User: How can a nanobody grip a helical surface where greasy side chains lie among charged and polar ones? The target is an ATPase from unclassified Flavobacteriales.

Target sequence: MPRKLILIGPESTGKTTLSIYLAKLYNFDLIAEYSREYLSKKNNSYSYVDLKKIAIQQNQIEKDNNSEKIIIDTDLLTIKIWSEFKYGSCDPEIEKIISSYDRNKRYYLLLNDDIKWEYDPLRKNKNDRSEIFALHKNLLEKKGFNYSIIRGTAINRINNAIKVVEERFLSKN

Starting nanobody: DVQLVESGGGLVQPGGSLRLSCAASESIFRKNVMAWYRQGPGEQRELVAVIARNGFTVYADSVKGRFTISRDNAKNMVYLLMSNLRPEDTAVYYCNRIYSDPWGQGTQVTVSS

Co-folded model of the target and the binder:
């Protein structure tokens, strides 16, 4: 049975809000996205090397958590994609940590950027978020991680996520 | 064995209040999450509010601040206190664990002047 439920996907898809709600609904520990804390101390100014620092600390926070079931808002898969998208490369230490991930203990919720309601059509945001979604999906598949795509908006998104959690993450039969 | 009985609906004027009740079989209620849904004329059933066994709640934006979901785990009951009701709240209200067959008959709420 997987131990770690990870929310992943493009920015502004509601990952943080959904992670908080799921943690509260199930009384799971929540590991917040460390980059938010790190970048706030640097006035959101960062370089390629900062992504490595963020990744190492995010990984350490995850390793230090011994709870039986945890929810993680973003992991090193997103940092890898972030690094490659912005800088064209990813530090080998990030790759090394990702290679150590146990696929049987991790279950991913990939949040879809639901285009129907909140999307600004035909704008620059379309290409970036859609491309970043596809990069996440491809990486999950290429590395063989277990995942489900979460669609919908507002309370329907929460409902769809709960269904996946009950059927795929918590299912004992 | 799997039963859901909604009650407490009725006709109410705009601005009024109603309290809906849901009696669920033990097998349904034992699930962590219970919810209220509603279905207006010609519409799809939509989620209104969610409550976990630990009391944590989530609400649809359209009802936030006006509706309160609660549960009594000892009695296998879920409630929906609706206040400041509006004509657009008119619907058949259903309770269930997260969207899953079977459903009860629901309880009609009509908000009309």
């Amino acid at each position: 049975m997987p131990r770690k439920l990870i929310l992943i996907g493009p920015e502004s898809t509601g990952k943080t809000t959904l992670s908080i709600y799921l943690a509260k609904l199930y009384n799971f520990d929540l590991i917040a996205e460390y980059s938010r804390e790190y970048l706030s101390k640097k006035n959101n100014s960062y370089s390629y090397v900062d992504l490595k620092k963020i990744a190492i600390q995010q990984n350490q926070i995850e390793k230090d958590n011994n709870s039986e079931k945890i929810i993680i808002d973003t992991d090193l898969l997103t940092i890898k994609i972030w690094s490659e998208f912005k800088y064209g490369s990813c530090d080998p230490e990030i790759e090394k940590i990702i290679s150590s991930y146990d696929r049987n203990k991790r279950y991913y919720l990939l949040l879809n950027d639901d285009i129907k309601w909140e999307y600004d059509p035909l704008r620059k945001n379309k290409n970036d978020r859609s491309e970043i979604f596809a990069l996440h999906k491809n990486l999950l598949e290429k590395k063989g991680f277990n995942y489900s795509i979460i669609r919908g908006t507002a309370i329907n998104r929460i409902n769809n996520a709960i269904k996946v959690v009950e059927e795929r993450f918590l299912s004992k039969n | 064995d799997v039963q859901l009985v909604e009650s407490g609906g009725g006709l109410v004027q705009p601005g009024g209040s109603l309290r809906l009740s849901c009696a669920a079989s033990e097998s349904i209620f034992r699930k962590n999450v219970m919810a209220w849904y509603r279905q207006g004329p010609g519409e799809q059933r939509e989620l209104v509010a969610v409550i976990a066994r630990n009391g944590f709640t989530v609400y649809a934006d359209s009802v936030k601040g006006r509706f309160t979901i609660s549960r009594d785990n000892a009695k296998n009951m879920v409630y929906l206190l609706m206040s400041n009701l509006r004509p657009e709240d008119t619907a058949v209200y259903y309770c269930n664990r997260i969207y899953s067959d079977p459903w009860g008959q629901g309880t009609q709420v009509t908000v009309s002047s």

Model: It has to cover the hydrocarbon without stranding polar groups away from water or a partner. At the start, its CDR2 loop lies against target Tyr21, Lys24 and Leu25, while framework and CDR3 residues meet target Ile155, Asn159 and Ile162. Numbering is sequential along each chain and follows no antibody scheme. All structures and binding changes here are computed, not measured.

User: Tell me plainly whether Phe56Tyr with Tyr99Gly helps or harms the nanobody's binding.

Model: It helps, by prediction, and this design becomes the baseline. Tyr56 rests on target Tyr21, Lys24 and Leu25, as phenylalanine does. Position 99 goes from grazing target Asn159 to grazing Lys163, and binder Tyr37 gains a hydrogen bond to that asparagine. Removing a bulky ring may make room for the bond, but neither mutation can be credited alone.

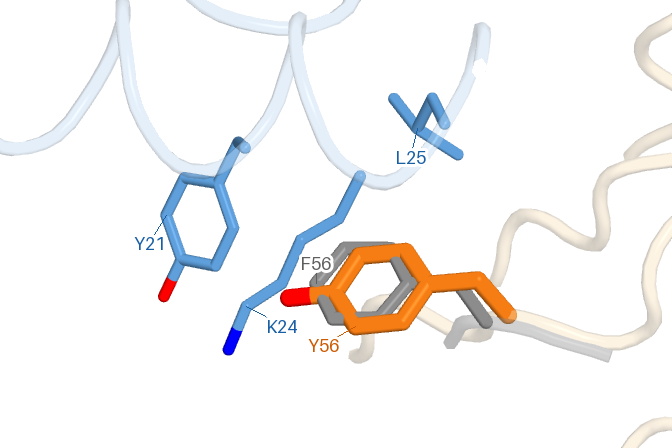
Phe56Tyr beside target Tyr21, Lys24 and Leu25, with the old side chain gray, the new one orange and target residues blue. Throughout, dashed lines are the polar contacts of just the one model drawn; a bond that most other predictions lack is treated as absent in the text.

User: Assume Asn54Asp, Tyr56His and Ile98Ala are introduced into that baseline. Is binding predicted to drop?

Model: Yes, it's predicted to drop sharply. In the baseline, Asn54 hydrogen-bonds to the backbone of target Lys24, Tyr56 covers its patch, and Ile98 meets target Ile162 and Lys163. This design has no reliable placement, so its contacts are unknown. Shrinking two packing side chains while adding a charge may cost too much.

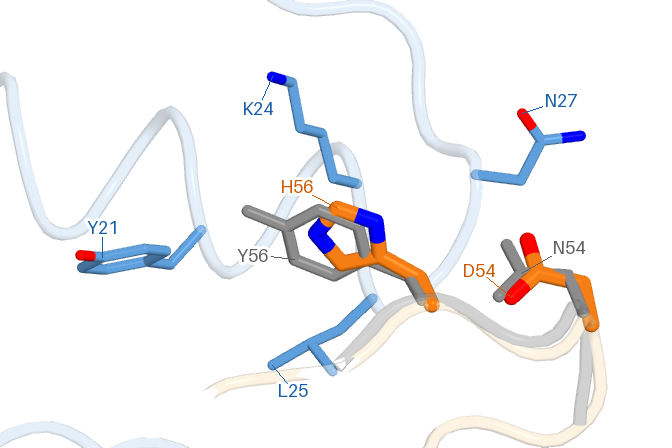
Tyr56His and Asn54Asp, overlaid on the baseline pose, near target Tyr21, Lys24, Leu25 and Asn27.

User: Say whether Tyr56Arg with Gly99Ser hurts or helps.

Model: It hurts predicted binding badly, and no convincing complex emerges. Gly99 only brushes target Lys163, so the likelier cause is trading Tyr56's flat ring for a flexible, charged chain beside target Lys24.

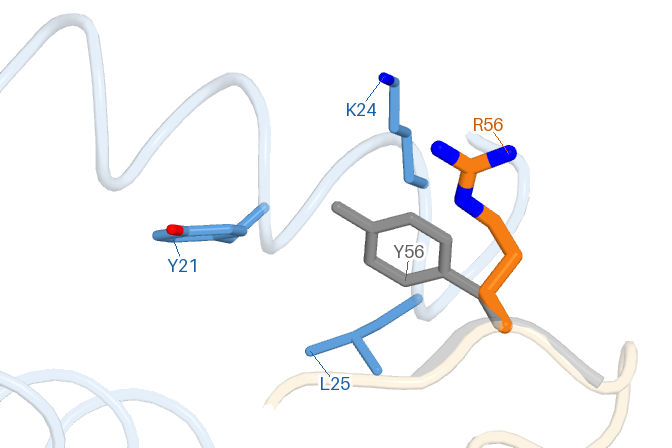
Tyr56Arg, overlaid on the baseline pose, with target Tyr21, Lys24 and Leu25.

User: Does Lys31Asp with Asn54Ala help or harm?

Model: It harms modelled binding. Position 31 has no lasting target contact either way, but alanine cannot keep Asn54's hydrogen bond to the target Lys24 backbone. Binder Asn32 also loses its bond to the target Leu25 backbone and its contact with Tyr26, while binder Ile98 leaves target Lys163. Asn54 may therefore help seat the neighboring loops.

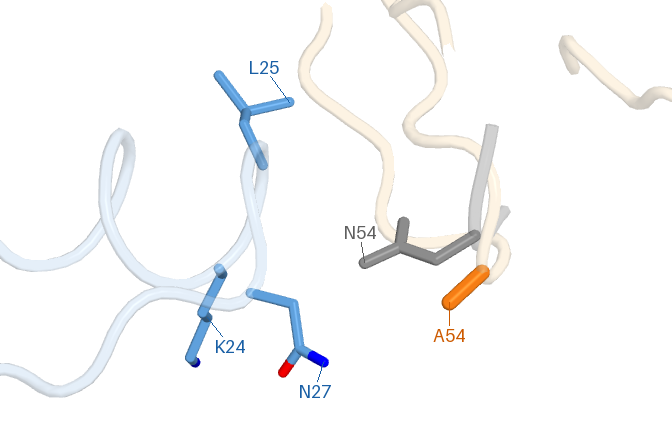
Asn54Ala beside target Lys24, Leu25 and Asn27.

User: Suppose Val58Ile goes in. Is binding predicted to drop?

Model: No, it's predicted to rise, and this is the new baseline. Valine leans on target Tyr21, whereas isoleucine also reaches Leu25 and Ile158. One extra carbon appears to fill a hydrophobic gap between the target's helices, adding packing without burying a polar group.

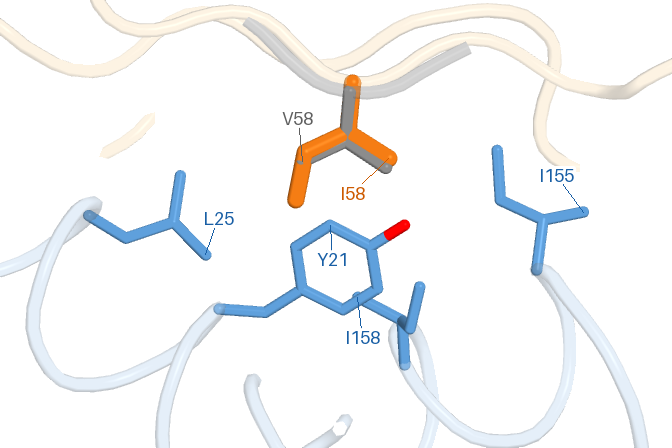
Val58Ile among target Tyr21, Leu25, Ile155 and Ile158.

User: Say whether Asn54Ser, Tyr59Gln and Arg97Tyr together hurt or help.

Model: They hurt, according to the prediction. The shorter Ser54 merely grazes target Lys24 instead of bonding to its backbone, and binder Tyr56 loses its packing against target Tyr21. Position 59 still skims target Ile155 and position 97 still has no stable contact, which makes serine the main suspect.

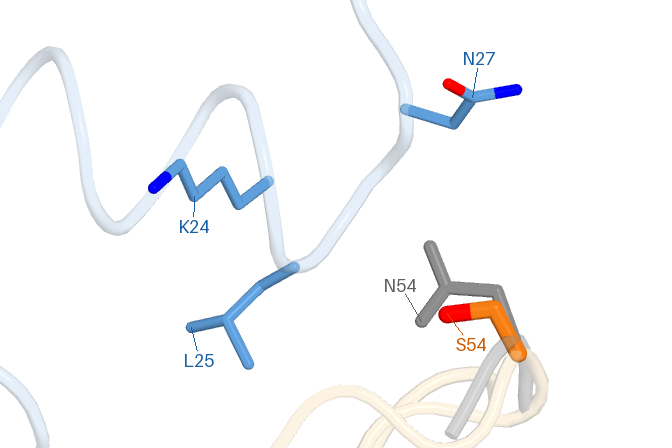
Asn54Ser beside target Lys24, Leu25 and Asn27.

User: Tell me plainly whether Ala52Ile, Ile98Leu and Gly99Asn help or harm.

Model: They harm predicted binding severely, leaving no dependable pose. In the baseline, Ala52 sits against target Leu25, Ile98 against target Ile162 and Lys163, and Gly99 just reaches that lysine. Added bulk or altered branching could spoil the fit, but these effects can't be separated here.

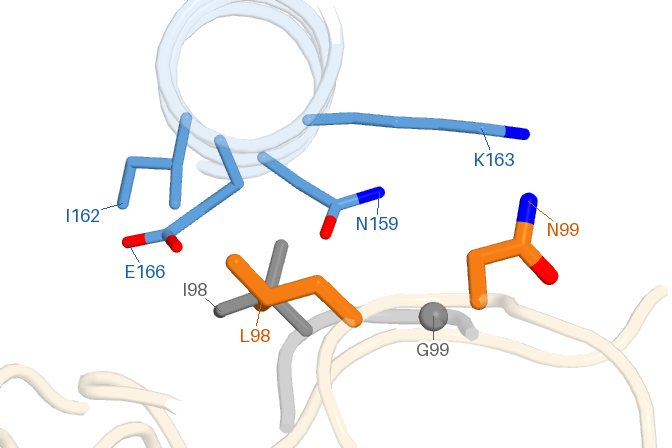
Ile98Leu and Gly99Asn near target Asn159, Ile162, Lys163 and Glu166.

User: Assume Tyr56Gly, Ile58Phe and Ser100Tyr are introduced. Is binding expected to fall?

Model: Yes, it's expected to fall steeply. Gly56 loses target Tyr21 and scarcely reaches Lys24 and Leu25, while Phe58 swaps target Leu25 for Ile155, which binder Ala60 no longer covers. Binder Asn54 moves its backbone partner from target Lys24 to Tyr26. There are gains: Tyr100, unlike serine, meets target Lys163 and hydrogen-bonds to Glu167, and binder Val33 and Val50 pick up target Glu166 and Leu25 respectively. These apparently cannot make up for disrupted central packing.

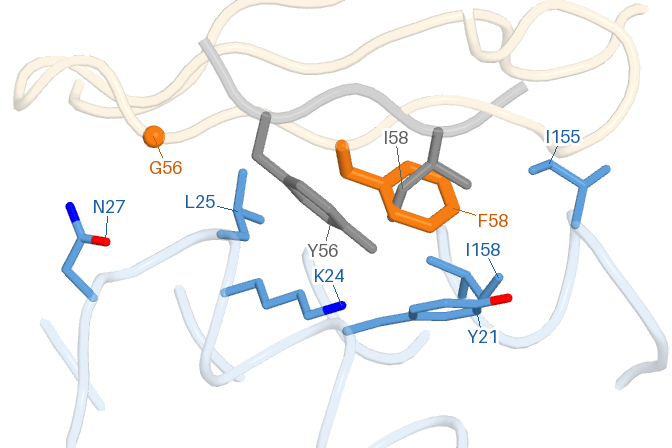
Ile58Phe and Tyr56Gly with target Tyr21, Lys24, Leu25, Ile155 and Ile158.

User: Does Val33Thr hurt or help?

Model: It hurts greatly in the prediction. Valine packs against target Tyr26, while threonine loses that contact and only brushes Leu25. The two side chains are nearly the same shape, so the likely problem is a hydroxyl replacing a methyl in a nonpolar spot.

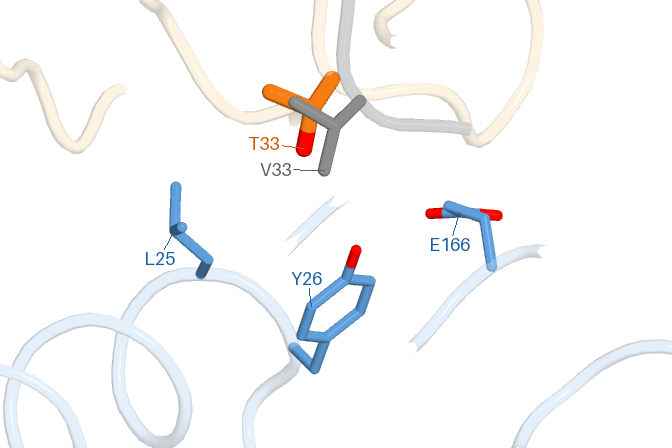
Val33Thr near target Leu25, Tyr26 and Glu166.

User: Tell me whether Val50Lys, Asn54Met and Ser100His help or harm.

Model: They do great harm to computed binding, and the nanobody can't be placed with confidence. Val50 lightly touches target Leu25 and Ile162, an unwelcoming setting for lysine's charge, and methionine cannot reproduce Asn54's hydrogen bond. Either could be responsible, while Ser100 has no steady contact to lose.

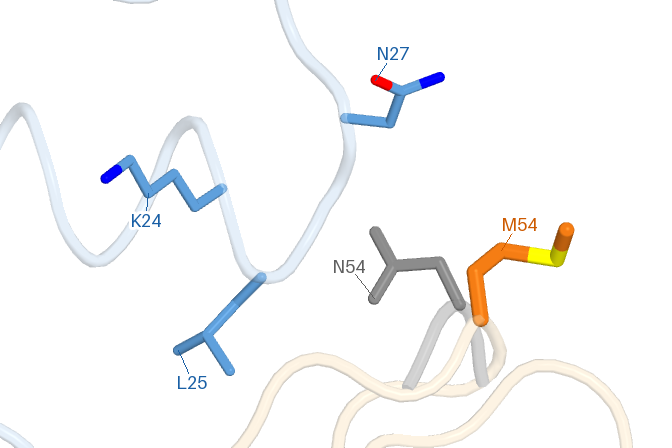
Asn54Met, overlaid on the baseline pose, beside target Lys24, Leu25 and Asn27.

User: With Asn54Lys, Ile58Val and Tyr59Phe, is binding predicted to drop?

Model: Yes, a large drop is predicted. Lys54 gives up the bond to target Lys24 and just skims Asn27. Val58 keeps target Tyr21 but loses Leu25 and Ile158, and position 59 stays at the fringe of target Ile155. The polar and hydrophobic losses probably add up.

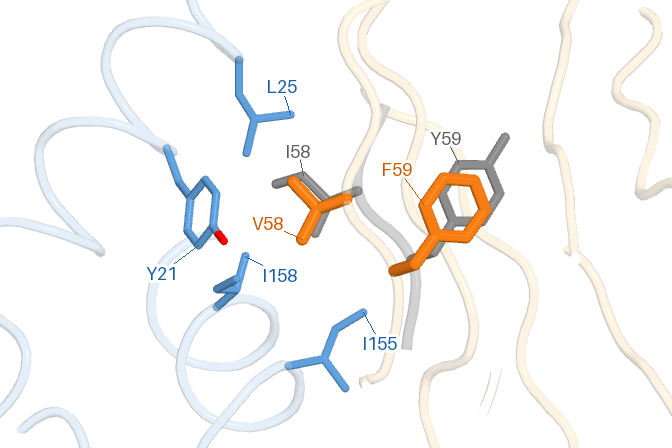
Ile58Val and Tyr59Phe near target Tyr21, Leu25, Ile155 and Ile158.

User: Say whether Tyr56Arg with Ser100Ala hurts or helps.

Model: It hurts modelled binding heavily, with no trustworthy pose. Ser100 has no regular target partner, whereas Tyr56 lies across target Tyr21, Lys24 and Leu25. Arginine now fares poorly alongside two different mutations, strengthening the inference that it doesn't suit this patch.

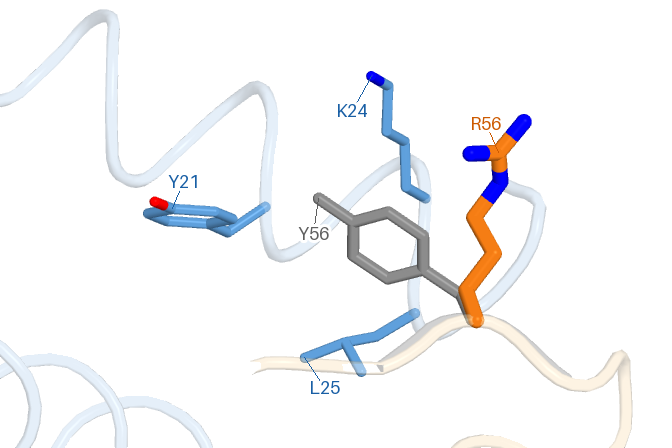
Tyr56Arg, superimposed on the baseline pose, beside target Tyr21, Lys24 and Leu25.

User: Do Val50Leu, Tyr56Leu and Tyr59Phe help or harm?

Model: They harm predicted binding a great deal, and no clear binding arrangement remains. All three replacements are hydrophobic, so greasiness alone seems insufficient. Leu56 may fail to match the ring's broad contact, or Leu50 may crowd target Leu25 and Ile162, which valine only grazes.

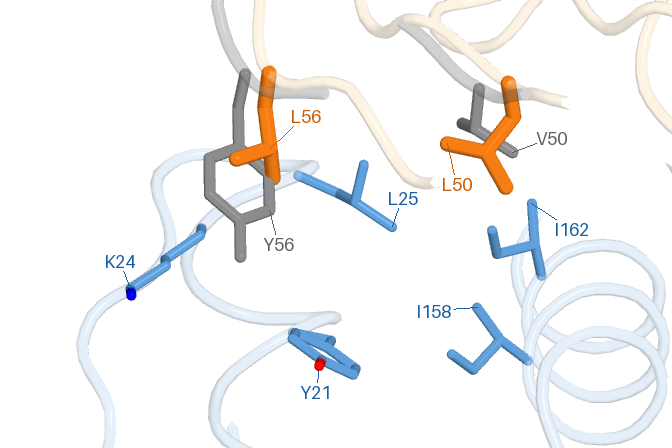
Tyr56Leu and Val50Leu with target Tyr21, Lys24, Leu25, Ile158 and Ile162.

User: Assume Ile58His is introduced. Is binding expected to drop?

Model: Yes, it's expected to drop sharply, with no reliable complex to inspect. Isoleucine nestles among target Tyr21, Leu25 and Ile158. Histidine's flat, polar ring probably fits that space poorly and would shed water with few hydrogen bonds in return.

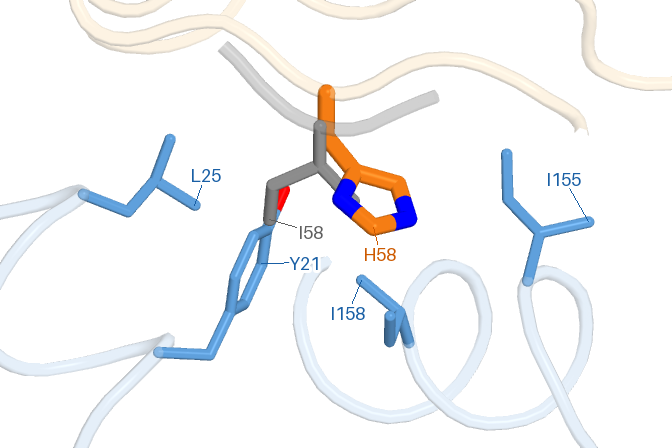
Ile58His among target Tyr21, Leu25, Ile155 and Ile158.

User: Say whether Val33Ile, Tyr59Leu and Ile98Val hurt or help.

Model: They help predicted binding, and all three enter the baseline. Ile33 keeps valine's contact with target Tyr26 and adds Leu25 and Ile162. Leu59 still only skims target Ile155, and Val98 retains target Ile162 and Lys163. The wider packing at 33 is the most plausible explanation, though this design doesn't isolate it.

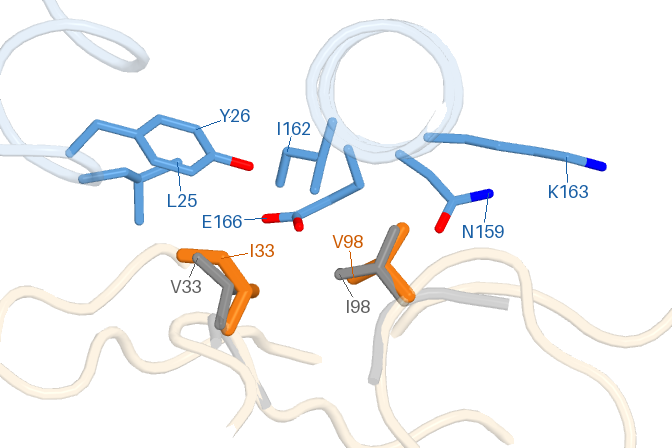
Val33Ile and Ile98Val near target Leu25, Tyr26, Ile162 and Lys163.

User: Tell me plainly whether Ile33Thr helps or harms.

Model: It harms, by prediction. Threonine keeps target Ile162 and hydrogen-bonds to target Glu166 through both its backbone and its side chain, while binder Val50 settles onto that same isoleucine. But the packing against target Leu25 and Tyr26 goes, as does binder Asn32's bond to the target Leu25 backbone. The new bonds, which compete with water, seem worth less than the lost contacts.

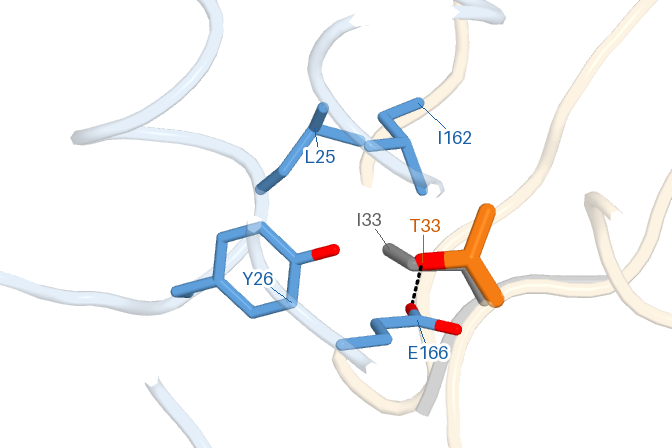
Ile33Thr with target Leu25, Tyr26, Ile162 and Glu166.

User: Suppose Ala52Ile goes in alone. Is binding predicted to drop?

Model: Yes, it's predicted to plunge, and the pose becomes uncertain. Alanine's methyl already rests on target Leu25, so a larger, branched side chain probably wedges the surfaces apart. That also fits the earlier design containing this mutation.

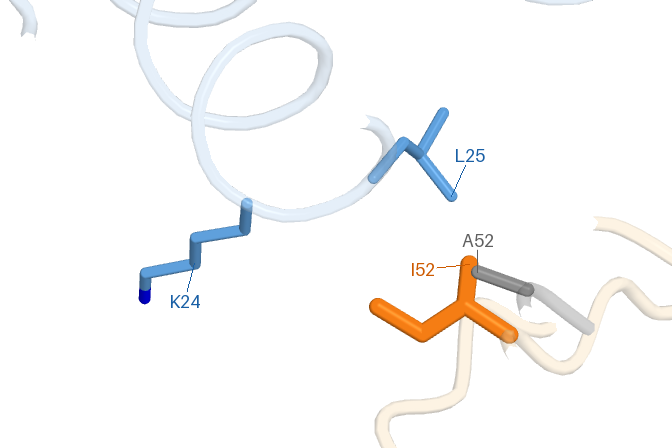
Ala52Ile beside target Lys24 and Leu25.

User: Does Val50Glu with Tyr56Phe hurt or help?

Model: It hurts computed binding severely, leaving no credible pose. Phenylalanine covers the same target residues as Tyr56 in the starting design, so suspicion falls on glutamate, which would put a charge near target Leu25 and Ile162. A cost from losing the tyrosine hydroxyl can't be excluded.

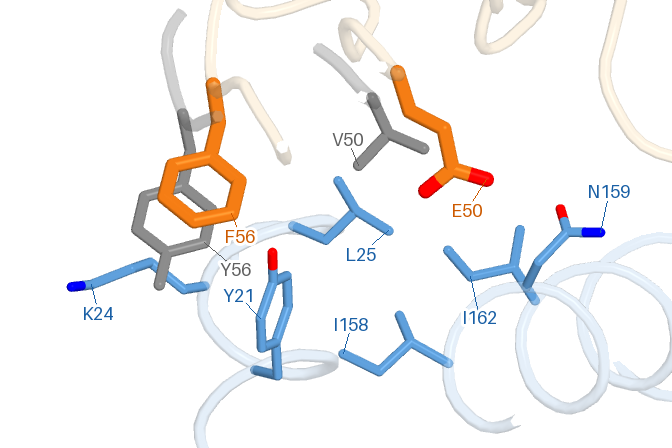
Tyr56Phe and Val50Glu near target Tyr21, Lys24, Leu25, Ile158 and Ile162.

User: Which design comes out best overall?

Model: The one carrying Val33Ile, Phe56Tyr, Val58Ile, Tyr59Leu, Ile98Val and Tyr99Gly. It is predicted to bind far better than the start, with a confidently modelled interface.

Final sequence: DVQLVESGGGLVQPGGSLRLSCAASESIFRKNIMAWYRQGPGEQRELVAVIARNGYTILADSVKGRFTISRDNAKNMVYLLMSNLRPEDTAVYYCNRVGSDPWGQGTQVTVSS

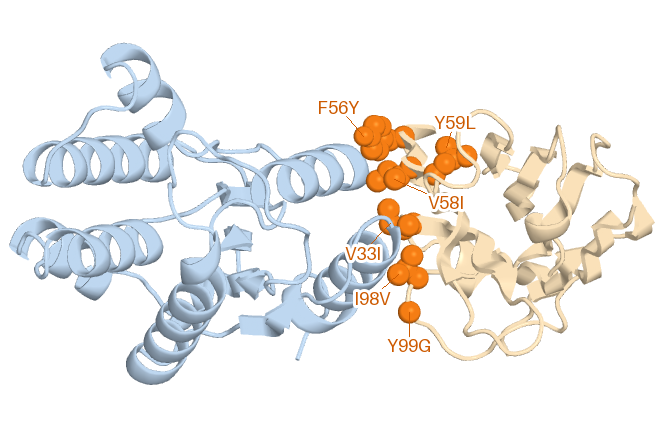
The whole final complex, with the target pale blue, the binder pale orange and side chains that differ from the start as orange spheres.

User: So what does this target want from a binder?

Model: The predictions favor closely fitted hydrophobic packing around target Leu25. On the binder, that means isoleucines at 33 and 58, each bridging two target helices, an aromatic ring at 56, and a small alanine at 52. Farther out, binder Leu47 and Ala60 cover target Ile155, and valine or isoleucine at 98 meets target Ile162 and Lys163.

They also favor keeping the hydrogen bonds around that core: binder Asn32 and Asn54 to the backbones of target Leu25 and Lys24, and binder Tyr37 to target Asn159.

They disfavor polar side chains at binder positions 33 and 58, and bulk at 52. Less certainly, because those mutations come in combinations, they disfavor charge at 50, replacing Asn54 and removing the ring at 56. New hydrogen bonds to the target's glutamates are not predicted to repay lost packing at the center.